# Reading a nanobody interface on a bacterial aminopeptidase

The target is an aminopeptidase from Pseudomonadota, and the 67-residue sequence used here may be just one domain of the enzyme. The site of interest combines helices and loops, with greasy side chains lying among polar ones.

Target sequence: MQVQVNQYPQLRTLCWNRADDVVLDSGEAFSLYERNWRFVDQDVLTTEEMALLQDLIKEHGPLLVAA

Starting nanobody (VHH, 122 residues): QVQLVESGGGLVQPGGSLRLSCAASGSNSLLFLQGTLAWFRQAPGQGLEAVATIGAIDDRIYYADSVKGRFTISRDNSKNTLYLQMNSLRAEDTAVYYCAARDWGDDEYEYWGQGTLVTVSS

Here is the predicted structure of the unmutated complex.
């Protein structure tokens, strides 16, 4: 599965230092969310980004985030 | 912090139906993406009974034997809302119903609503 980062505001923020048209595979996208969850603004996740996260979690398992 | 608020309780005749809702606020996206959400109830003079649970990742649903076939648990992640559809209600279903949640990997429910009263009576 390929993830077009520009479609997902929080993921776009996590990729601030990458090209605007970057495309990630699902494993890369999952790792970015998992490693950087403390920077994700959960209150403003769009319906589309929630659906992406649900798909990533179903494929890769739960996000193992630090407290 | 996570806050859970139940609604939809009330007085209903035996055989009737009610739909309970549990709205979540605060930073709760992980609870709905990967946690476990549940409905509990407490009848007057009784302990807490787990009524139904739903796991976000595996979509595994469990019902108490006393409600199987009559109650349906569901969730809507885009609205951060948990539901309990209660059909064919009986007098013994009279209780305060509580919404609860726990994070993935936790054994105990840490987040609880204040409860909504369901009374099933003629």
């Amino acid at each position: 599965m390929q993830v077009q980062v520009n479609q997902y505001p929080q993921l776009r923020t996590l990729c601030w230092n990458r090209a605007d048209d970057v495309v990630l595979d699902s494993g890369e996208a999952f790792s970015l969310y998992e490693r950087n969850w403390r920077f994700v603004d959960q209150d403003v996740l769009t319906t589309e980004e929630m659906a992406l996260l649900q798909d990533l979690i179903k494929e890769h398992g739960p996000l193992l985030v630090a407290a | 912090q996570v806050q859970l608020v139940e609604s939809g309780g009330g007085l209903v005749q035996p055989g009737g139906s009610l739909r309970l809702s549990c709205a979540a606020s605060g930073s709760n996206s992980l609870l709905f993406l990967q946690g476990t959400l549940a409905w509990f109830r407490q009848a007057p003079g009784q302990g807490l009974e787990a009524v139904a649970t739903i796991g976000a990742i595996d979509d595994r649903i469990y019902y108490a034997d006393s409600v199987k076939g009559r109650f349906t648990i569901s969730r809507d992640n885009s609205k951060n809302t948990l539901y309990l559809q209660m059909n064919s209600l009986r007098a013994e279903d009279t209780a305060v119903y509580y919404c609860a949640a726990r994070d993935w990997g936790d054994d105990e429910y840490e987040y609880w609503g204040q409860g909504t009263l369901v009374t099933v009576s003629s």

The target's helices contribute Trp37, Thr47, Met50, Leu53, Gln54, Ile57 and Lys58 to the site, while its loops contribute Gln42, Asp43, Leu45 and the stretch from Gly61 to Val65. Both chains are numbered sequentially, without an antibody numbering scheme.

Each step makes one or two substitutions in the parent sequence, meaning the best design so far. All structures and outcomes here come from a structural model, so they are plausible predictions that no measurement has confirmed.

## 1. W104K

What happens when W104K puts a lysine in the binder's CDR3? The substitution is predicted to weaken binding and is not kept.

In the parent sequence, Trp104 rests against target Pro62 and Leu64. A flexible, charged lysine is probably a poor replacement for a broad ring on this nonpolar surface, though the variant cannot be placed reliably enough to show its contacts.

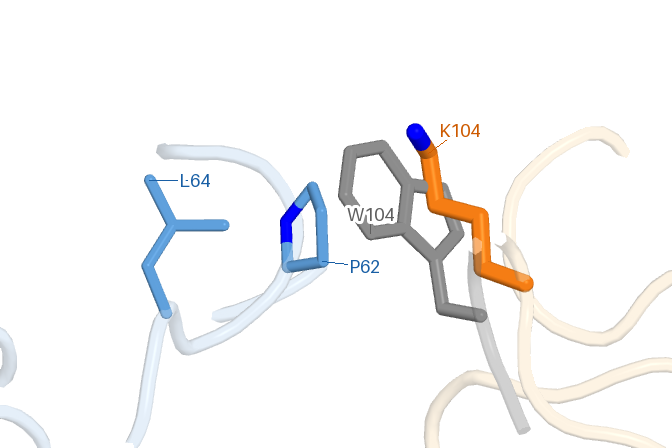
W104K beside target Pro62 and Leu64, with the old side chain in gray, the new one in orange and target residues in blue. These views use one predicted model apiece and draw its polar contacts as dashes; the text counts only contacts that most of the models share.

## 2. Q34T and W104Y

How does an aromatic replacement, W104Y, fare together with Q34T in CDR1? Predicted binding weakens sharply, and the parent sequence stays.

Binder Gln34 lies against target Pro62 and Leu63 and hydrogen-bonds to the Leu63 backbone. Threonine may be too short to make that bond, and tyrosine offers less surface than tryptophan. The new contacts are uncertain, and the loss cannot be assigned to either substitution alone.

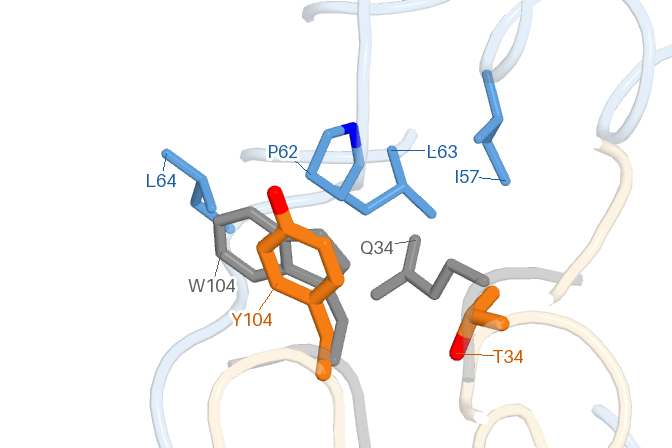
Q34T and W104Y laid onto the parent's pose, with target Ile57, Pro62, Leu63 and Leu64.

## 3. S29T and L30G

What follows from changing two CDR1 neighbours with S29T and L30G? The pair is predicted to weaken binding greatly and is dropped.

Binder Ser29 touches target Gln42 and Met50, and its backbone hydrogen-bonds to Gln42. Next door, Leu30 leans on target Trp37. Glycine removes that side chain, while threonine adds a branch close to the backbone. Either could matter, and no dependable bound structure emerges to separate them.

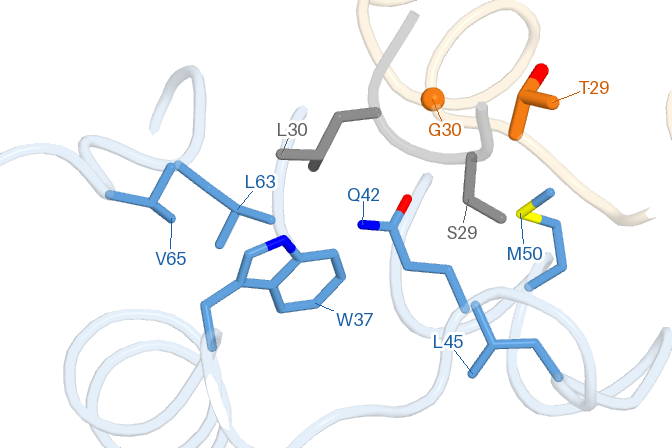
S29T and L30G among target residues including Trp37, Gln42 and Met50.

## 4. S29E and Q34M

What if CDR1 gains a charge through S29E and loses an amide through Q34M? A large weakening of binding is predicted, so neither carries forward.

Methionine cannot reproduce the hydrogen bond from binder Gln34 to the target's Leu63 backbone, and glutamate would bring a charge close to target Met50. Both explanations are inferences, since the variant's position on the target is unresolved.

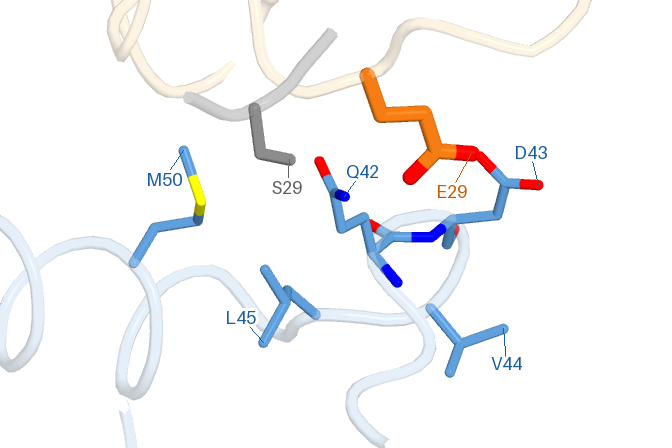
S29E laid onto the parent's pose, near target Gln42, Asp43, Val44, Leu45 and Met50.

## 5. S29M

How does the binder respond to the longer, nonpolar side chain of S29M? Predicted binding is essentially unchanged, and the parent sequence keeps its serine.

Met29 retains the backbone hydrogen bond to target Gln42, still touches Gln42 and Met50, and also reaches Leu45. A backbone bond needs no particular side chain, which may explain the tolerance. Notice that an added contact need not bring an improvement.

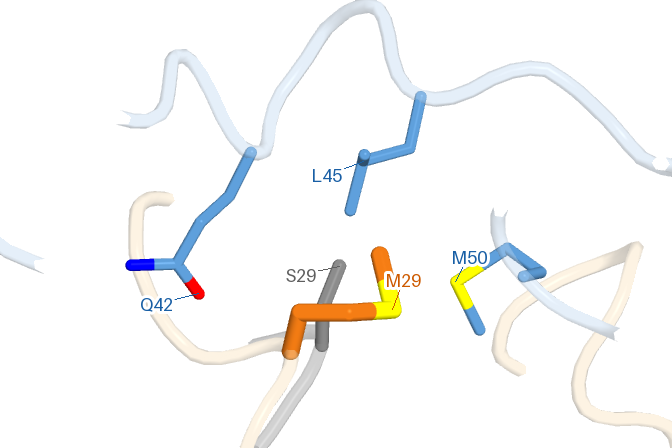
S29M with target Gln42, Leu45 and Met50.

## 6. L30Y

What does an aromatic ring do in CDR1 when L30Y supplies one? It is predicted to weaken binding, so leucine remains.

Binder Leu30 contacts target Trp37, and pairing two aromatic rings can look attractive. Tyrosine, however, is longer, flatter and tipped with a hydroxyl, and may not fit where leucine does. The model gives no trustworthy placement for it.

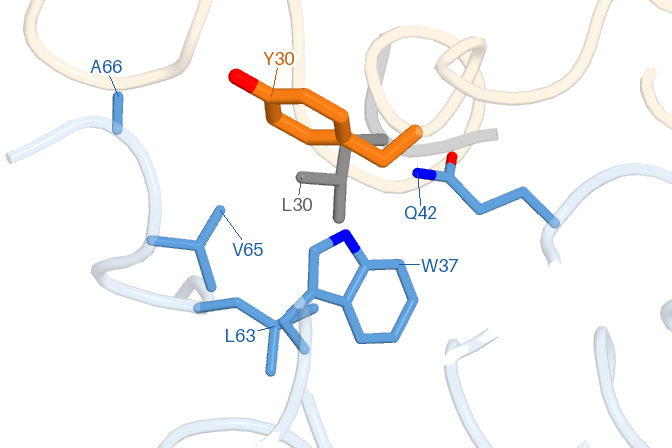
L30Y with target Trp37, Gln42, Leu63, Val65 and Ala66.

## 7. L30G

How does L30G behave on its own? Binding is predicted to weaken, and the variant is set aside.

Its contacts are uncertain, but glycine has no side chain to cover target Trp37 and may also loosen CDR1. The loss is smaller than in step 3, suggesting that S29T added to the damage there.

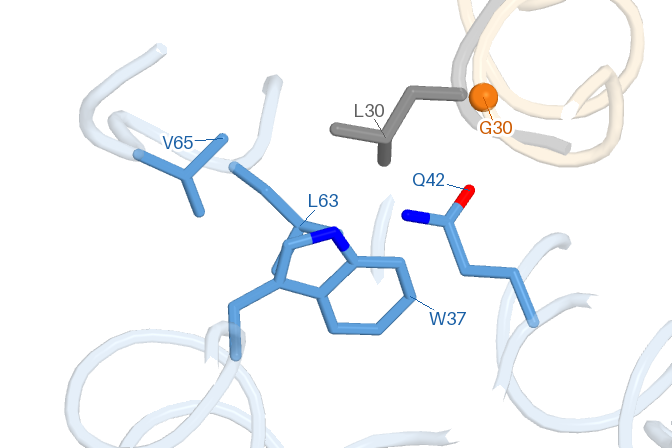
L30G with target Trp37, Gln42, Leu63 and Val65.

## 8. Q34M

And what does Q34M do alone? It is predicted to weaken binding severely, leaving the parent sequence in place.

Methionine is about as long as glutamine but lacks the amide that bonds to the target's Leu63 backbone. Although the new arrangement is unclear, size alone seems insufficient here. This substitution could account for the loss in step 4, so the effect of S29E remains unknown.

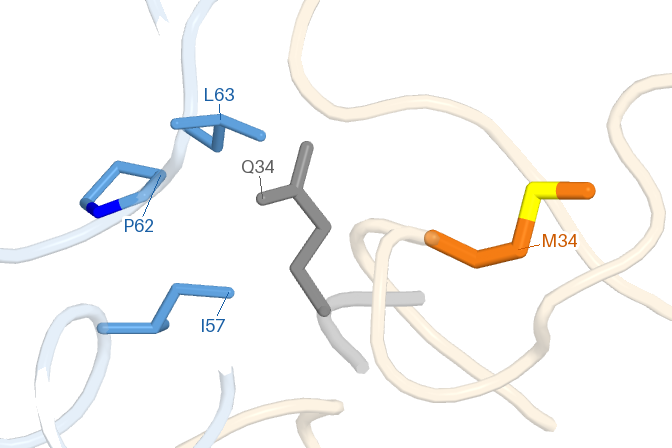
Q34M beside target Ile57, Pro62 and Leu63.

## 9. L33I and W104F

How do two conservative substitutions, L33I in CDR1 and W104F in CDR3, work together? The prediction is weaker binding, and both are discarded.

Binder Leu33 sits against Met50, Leu53, Gln54 and Ile57 on a target helix. Isoleucine branches earlier and may fit that face less well, while phenylalanine offers target Pro62 and Leu64 a smaller ring. Without a reliable structure or separate variants, their shares cannot be told apart.

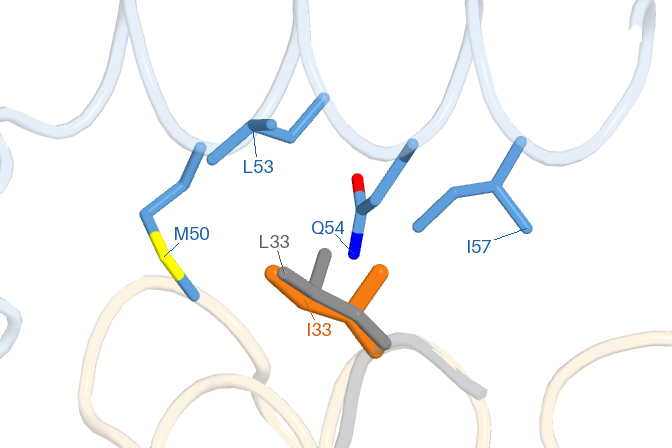
L33I against target Met50, Leu53, Gln54 and Ile57.

## 10. L31I and Q34M

What happens when Q34M is accompanied by L31I, also in CDR1? Modelled binding weakens markedly, and the parent sequence stands.

Binder Leu31 has no consistent contact with the target, and this variant settles into no clear position. Because Q34M alone causes a large loss, the missing Gln34 interactions are a sufficient explanation, and little can be learned about L31I.

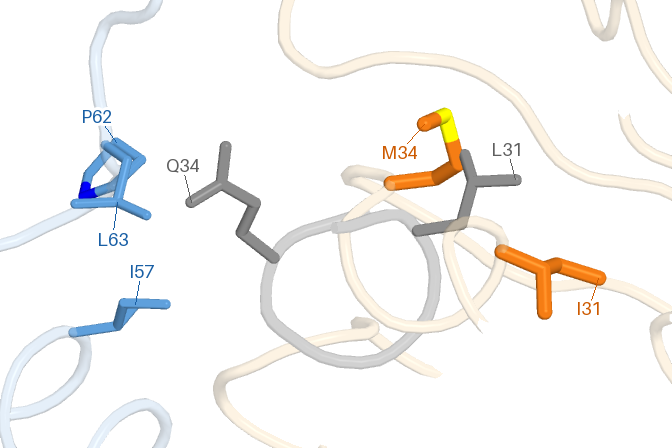
Q34M and L31I laid onto the parent's pose, with target Ile57, Pro62 and Leu63.

## 11. Q34F

What if Q34F puts a ring at that CDR1 position? This is predicted to weaken binding, though less than methionine does, and it is not retained.

Phenylalanine also cannot supply the hydrogen bond to target Leu63. Its ring might recover some packing on target Pro62, but the modelled placement is too doubtful to confirm that.

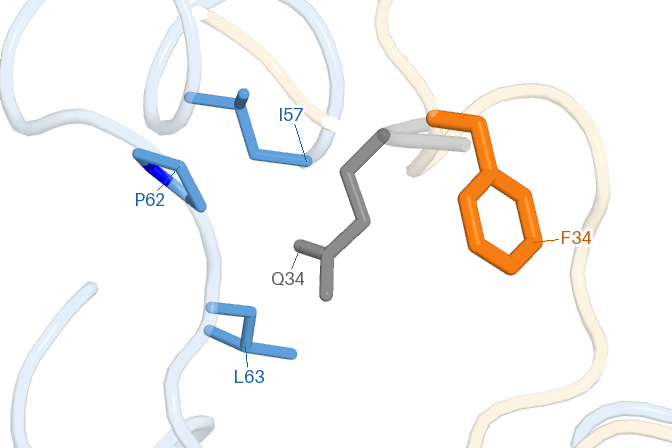
Q34F beside target Ile57, Pro62 and Leu63.

## 12. N28S

What comes of shortening a polar CDR1 side chain with N28S? The substitution is predicted to strengthen binding, and this variant becomes the parent sequence.

Both asparagine and serine only graze target Gln42, so their direct contacts do not explain the gain. Serine may favor a loop shape that positions its neighbours better.

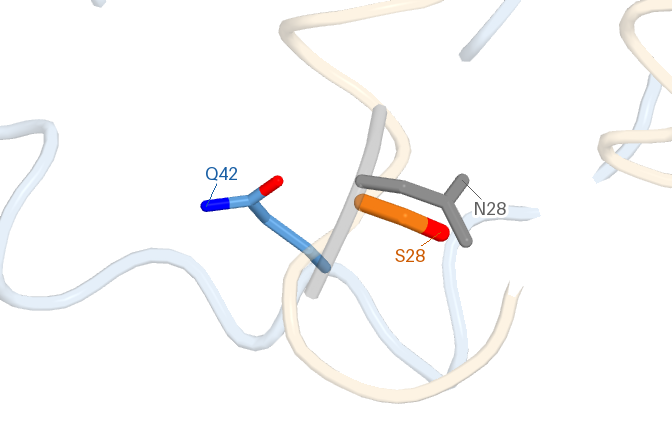
N28S near target Gln42.

## 13. L30A

How does the new parent sequence take L30A in CDR1? Predicted binding weakens steeply, so Leu30 stays.

In this parent, Leu30 both contacts target Trp37 and makes a backbone hydrogen bond to target Gln42. Alanine's methyl group is probably too short to preserve the packing, though its contacts are unresolved. Glycine was tried in a different parent, so the two losses are not directly comparable.

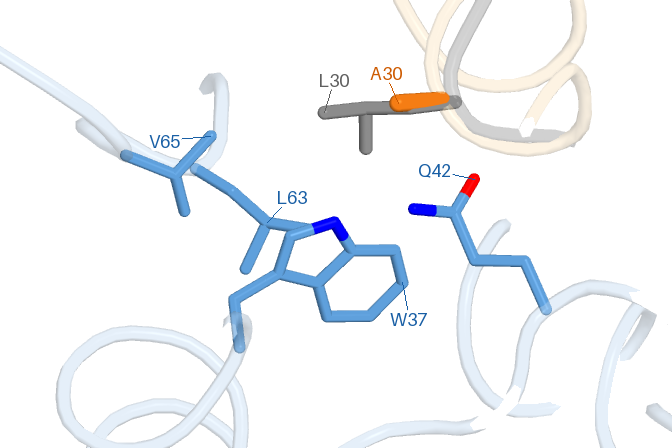
L30A with target Trp37, Gln42, Leu63 and Val65.

## 14. S28Y and L33N

What is the effect of combining S28Y and L33N in CDR1? Together they are predicted to weaken binding substantially, and neither is kept.

Asparagine would put a polar amide where binder Leu33 meets the largely nonpolar face formed by target Met50, Leu53, Gln54 and Ile57. Tyrosine adds bulk where Ser28 merely brushes target Gln42. The variant has no well-defined bound position, and either change could contribute.

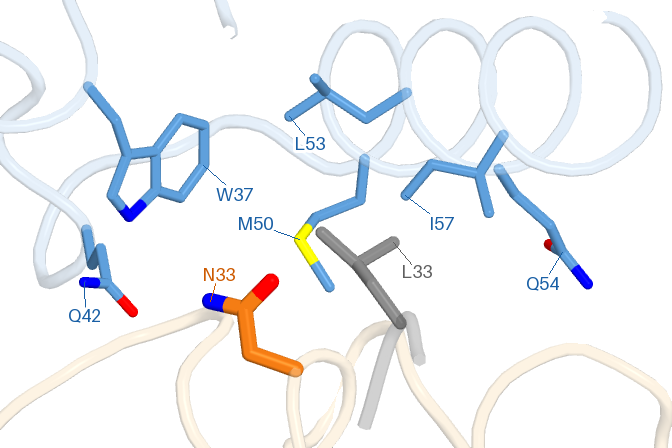
L33N laid onto the parent's pose, with target residues including Met50, Leu53, Gln54 and Ile57.

## 15. G55E and I57W

What happens when CDR2 takes two larger side chains through G55E and I57W? Binding is predicted to strengthen, and both join N28S in the parent sequence.

The binder's Ile57 touches the target's Ile57 and Pro62, whereas Trp57 lies against target Gly61 and Pro62. A flat ring plausibly suits the exposed backbone of a glycine next to a proline. Binder position 55 makes no lasting target contact before or after, but could influence loop shape, so the credit belongs to the pair.

Elsewhere, binder Asp59 regains a salt bridge to target Lys58 that the starting design also has, and binder Ser29 stops packing against target Gln42.

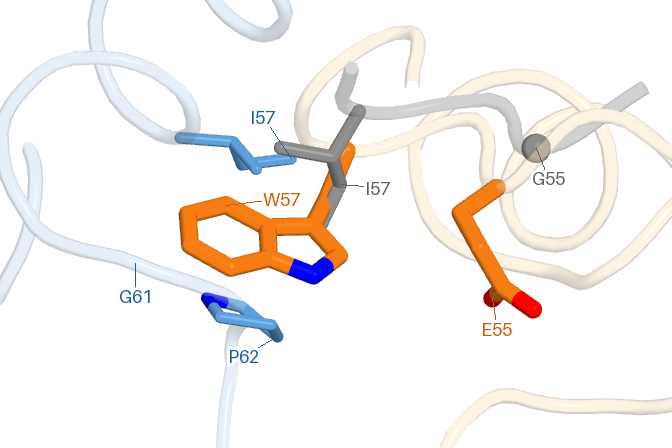
I57W and G55E with target Ile57, Gly61 and Pro62.

## 16. S29T

What does one added methyl group, from S29T alone, do in CDR1? It is predicted to weaken binding greatly, and serine is retained.

Thr29 keeps its backbone bond to target Gln42 and its contact with Met50, and adds packing against Trp37 and Gln42. However, serine's hydrogen bond to the Gln42 backbone gives way to a different bond with that residue. Binder Leu30 gains contact with target Val65 but loses its backbone bond to Gln42, and binder Ser27 loses its packing there.

Since the larger methionine is tolerated in an earlier parent, bulk alone is an unlikely cause. Branching next to the backbone may instead disturb how CDR1 lines up with the target loop.

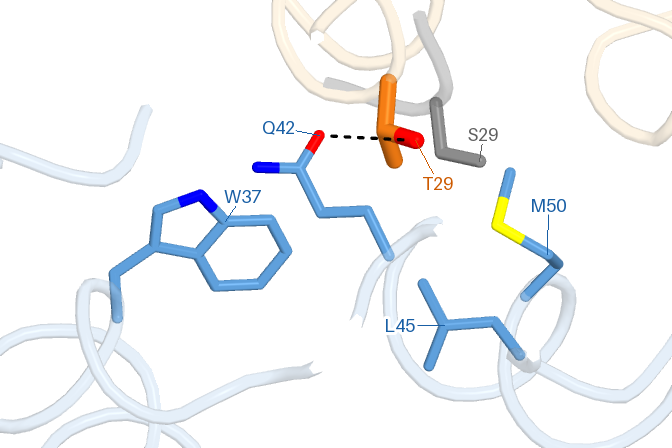
S29T with target Trp37, Gln42, Leu45 and Met50.

## The resulting design and what the target favors

The best design is the one from step 15, carrying N28S, G55E and I57W. It is predicted to bind far more strongly than the starting nanobody, with moderate confidence in the modelled interface.

Final sequence: QVQLVESGGGLVQPGGSLRLSCAASGSSSLLFLQGTLAWFRQAPGQGLEAVATIEAWDDRIYYADSVKGRFTISRDNSKNTLYLQMNSLRAEDTAVYYCAARDWGDDEYEYWGQGTLVTVSS

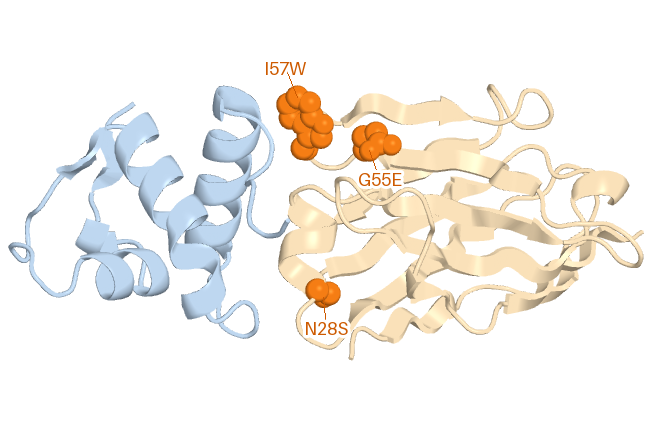
The whole final complex, with the target in pale blue, the binder in pale orange and side chains that differ from the start as orange spheres.

The predictions favor a binder whose CDR1 combines backbone recognition with closely fitted nonpolar side chains. Gln34 supplies an amide for the target's Leu63 backbone, while Ser29 and Leu30 hydrogen-bond to target Gln42. Leucine is preferred at position 30, against target Trp37, and serine is preferred over asparagine at 28. Leu33 appears well suited to the helix around target Met50, although it is only varied in pairs.

Beyond CDR1, the predictions favor Trp104 against target Pro62 and Leu64, and Trp57, introduced with Glu55, against target Gly61 and Pro62. Binder Asp59 pairs with target Lys58, binder Ser27 meets target Gln42 and Asp43, and framework Asn77 touches target Met50, but none of these three is tested by substitution.

The changes to avoid in the binder, on these predictions, are removing the amide at 34, shrinking Leu30 or swapping it for tyrosine, placing threonine at 29 and putting lysine at 104. On this target, keeping the backbone hydrogen bonds and the fit of each side chain appears to matter more than adding contacts.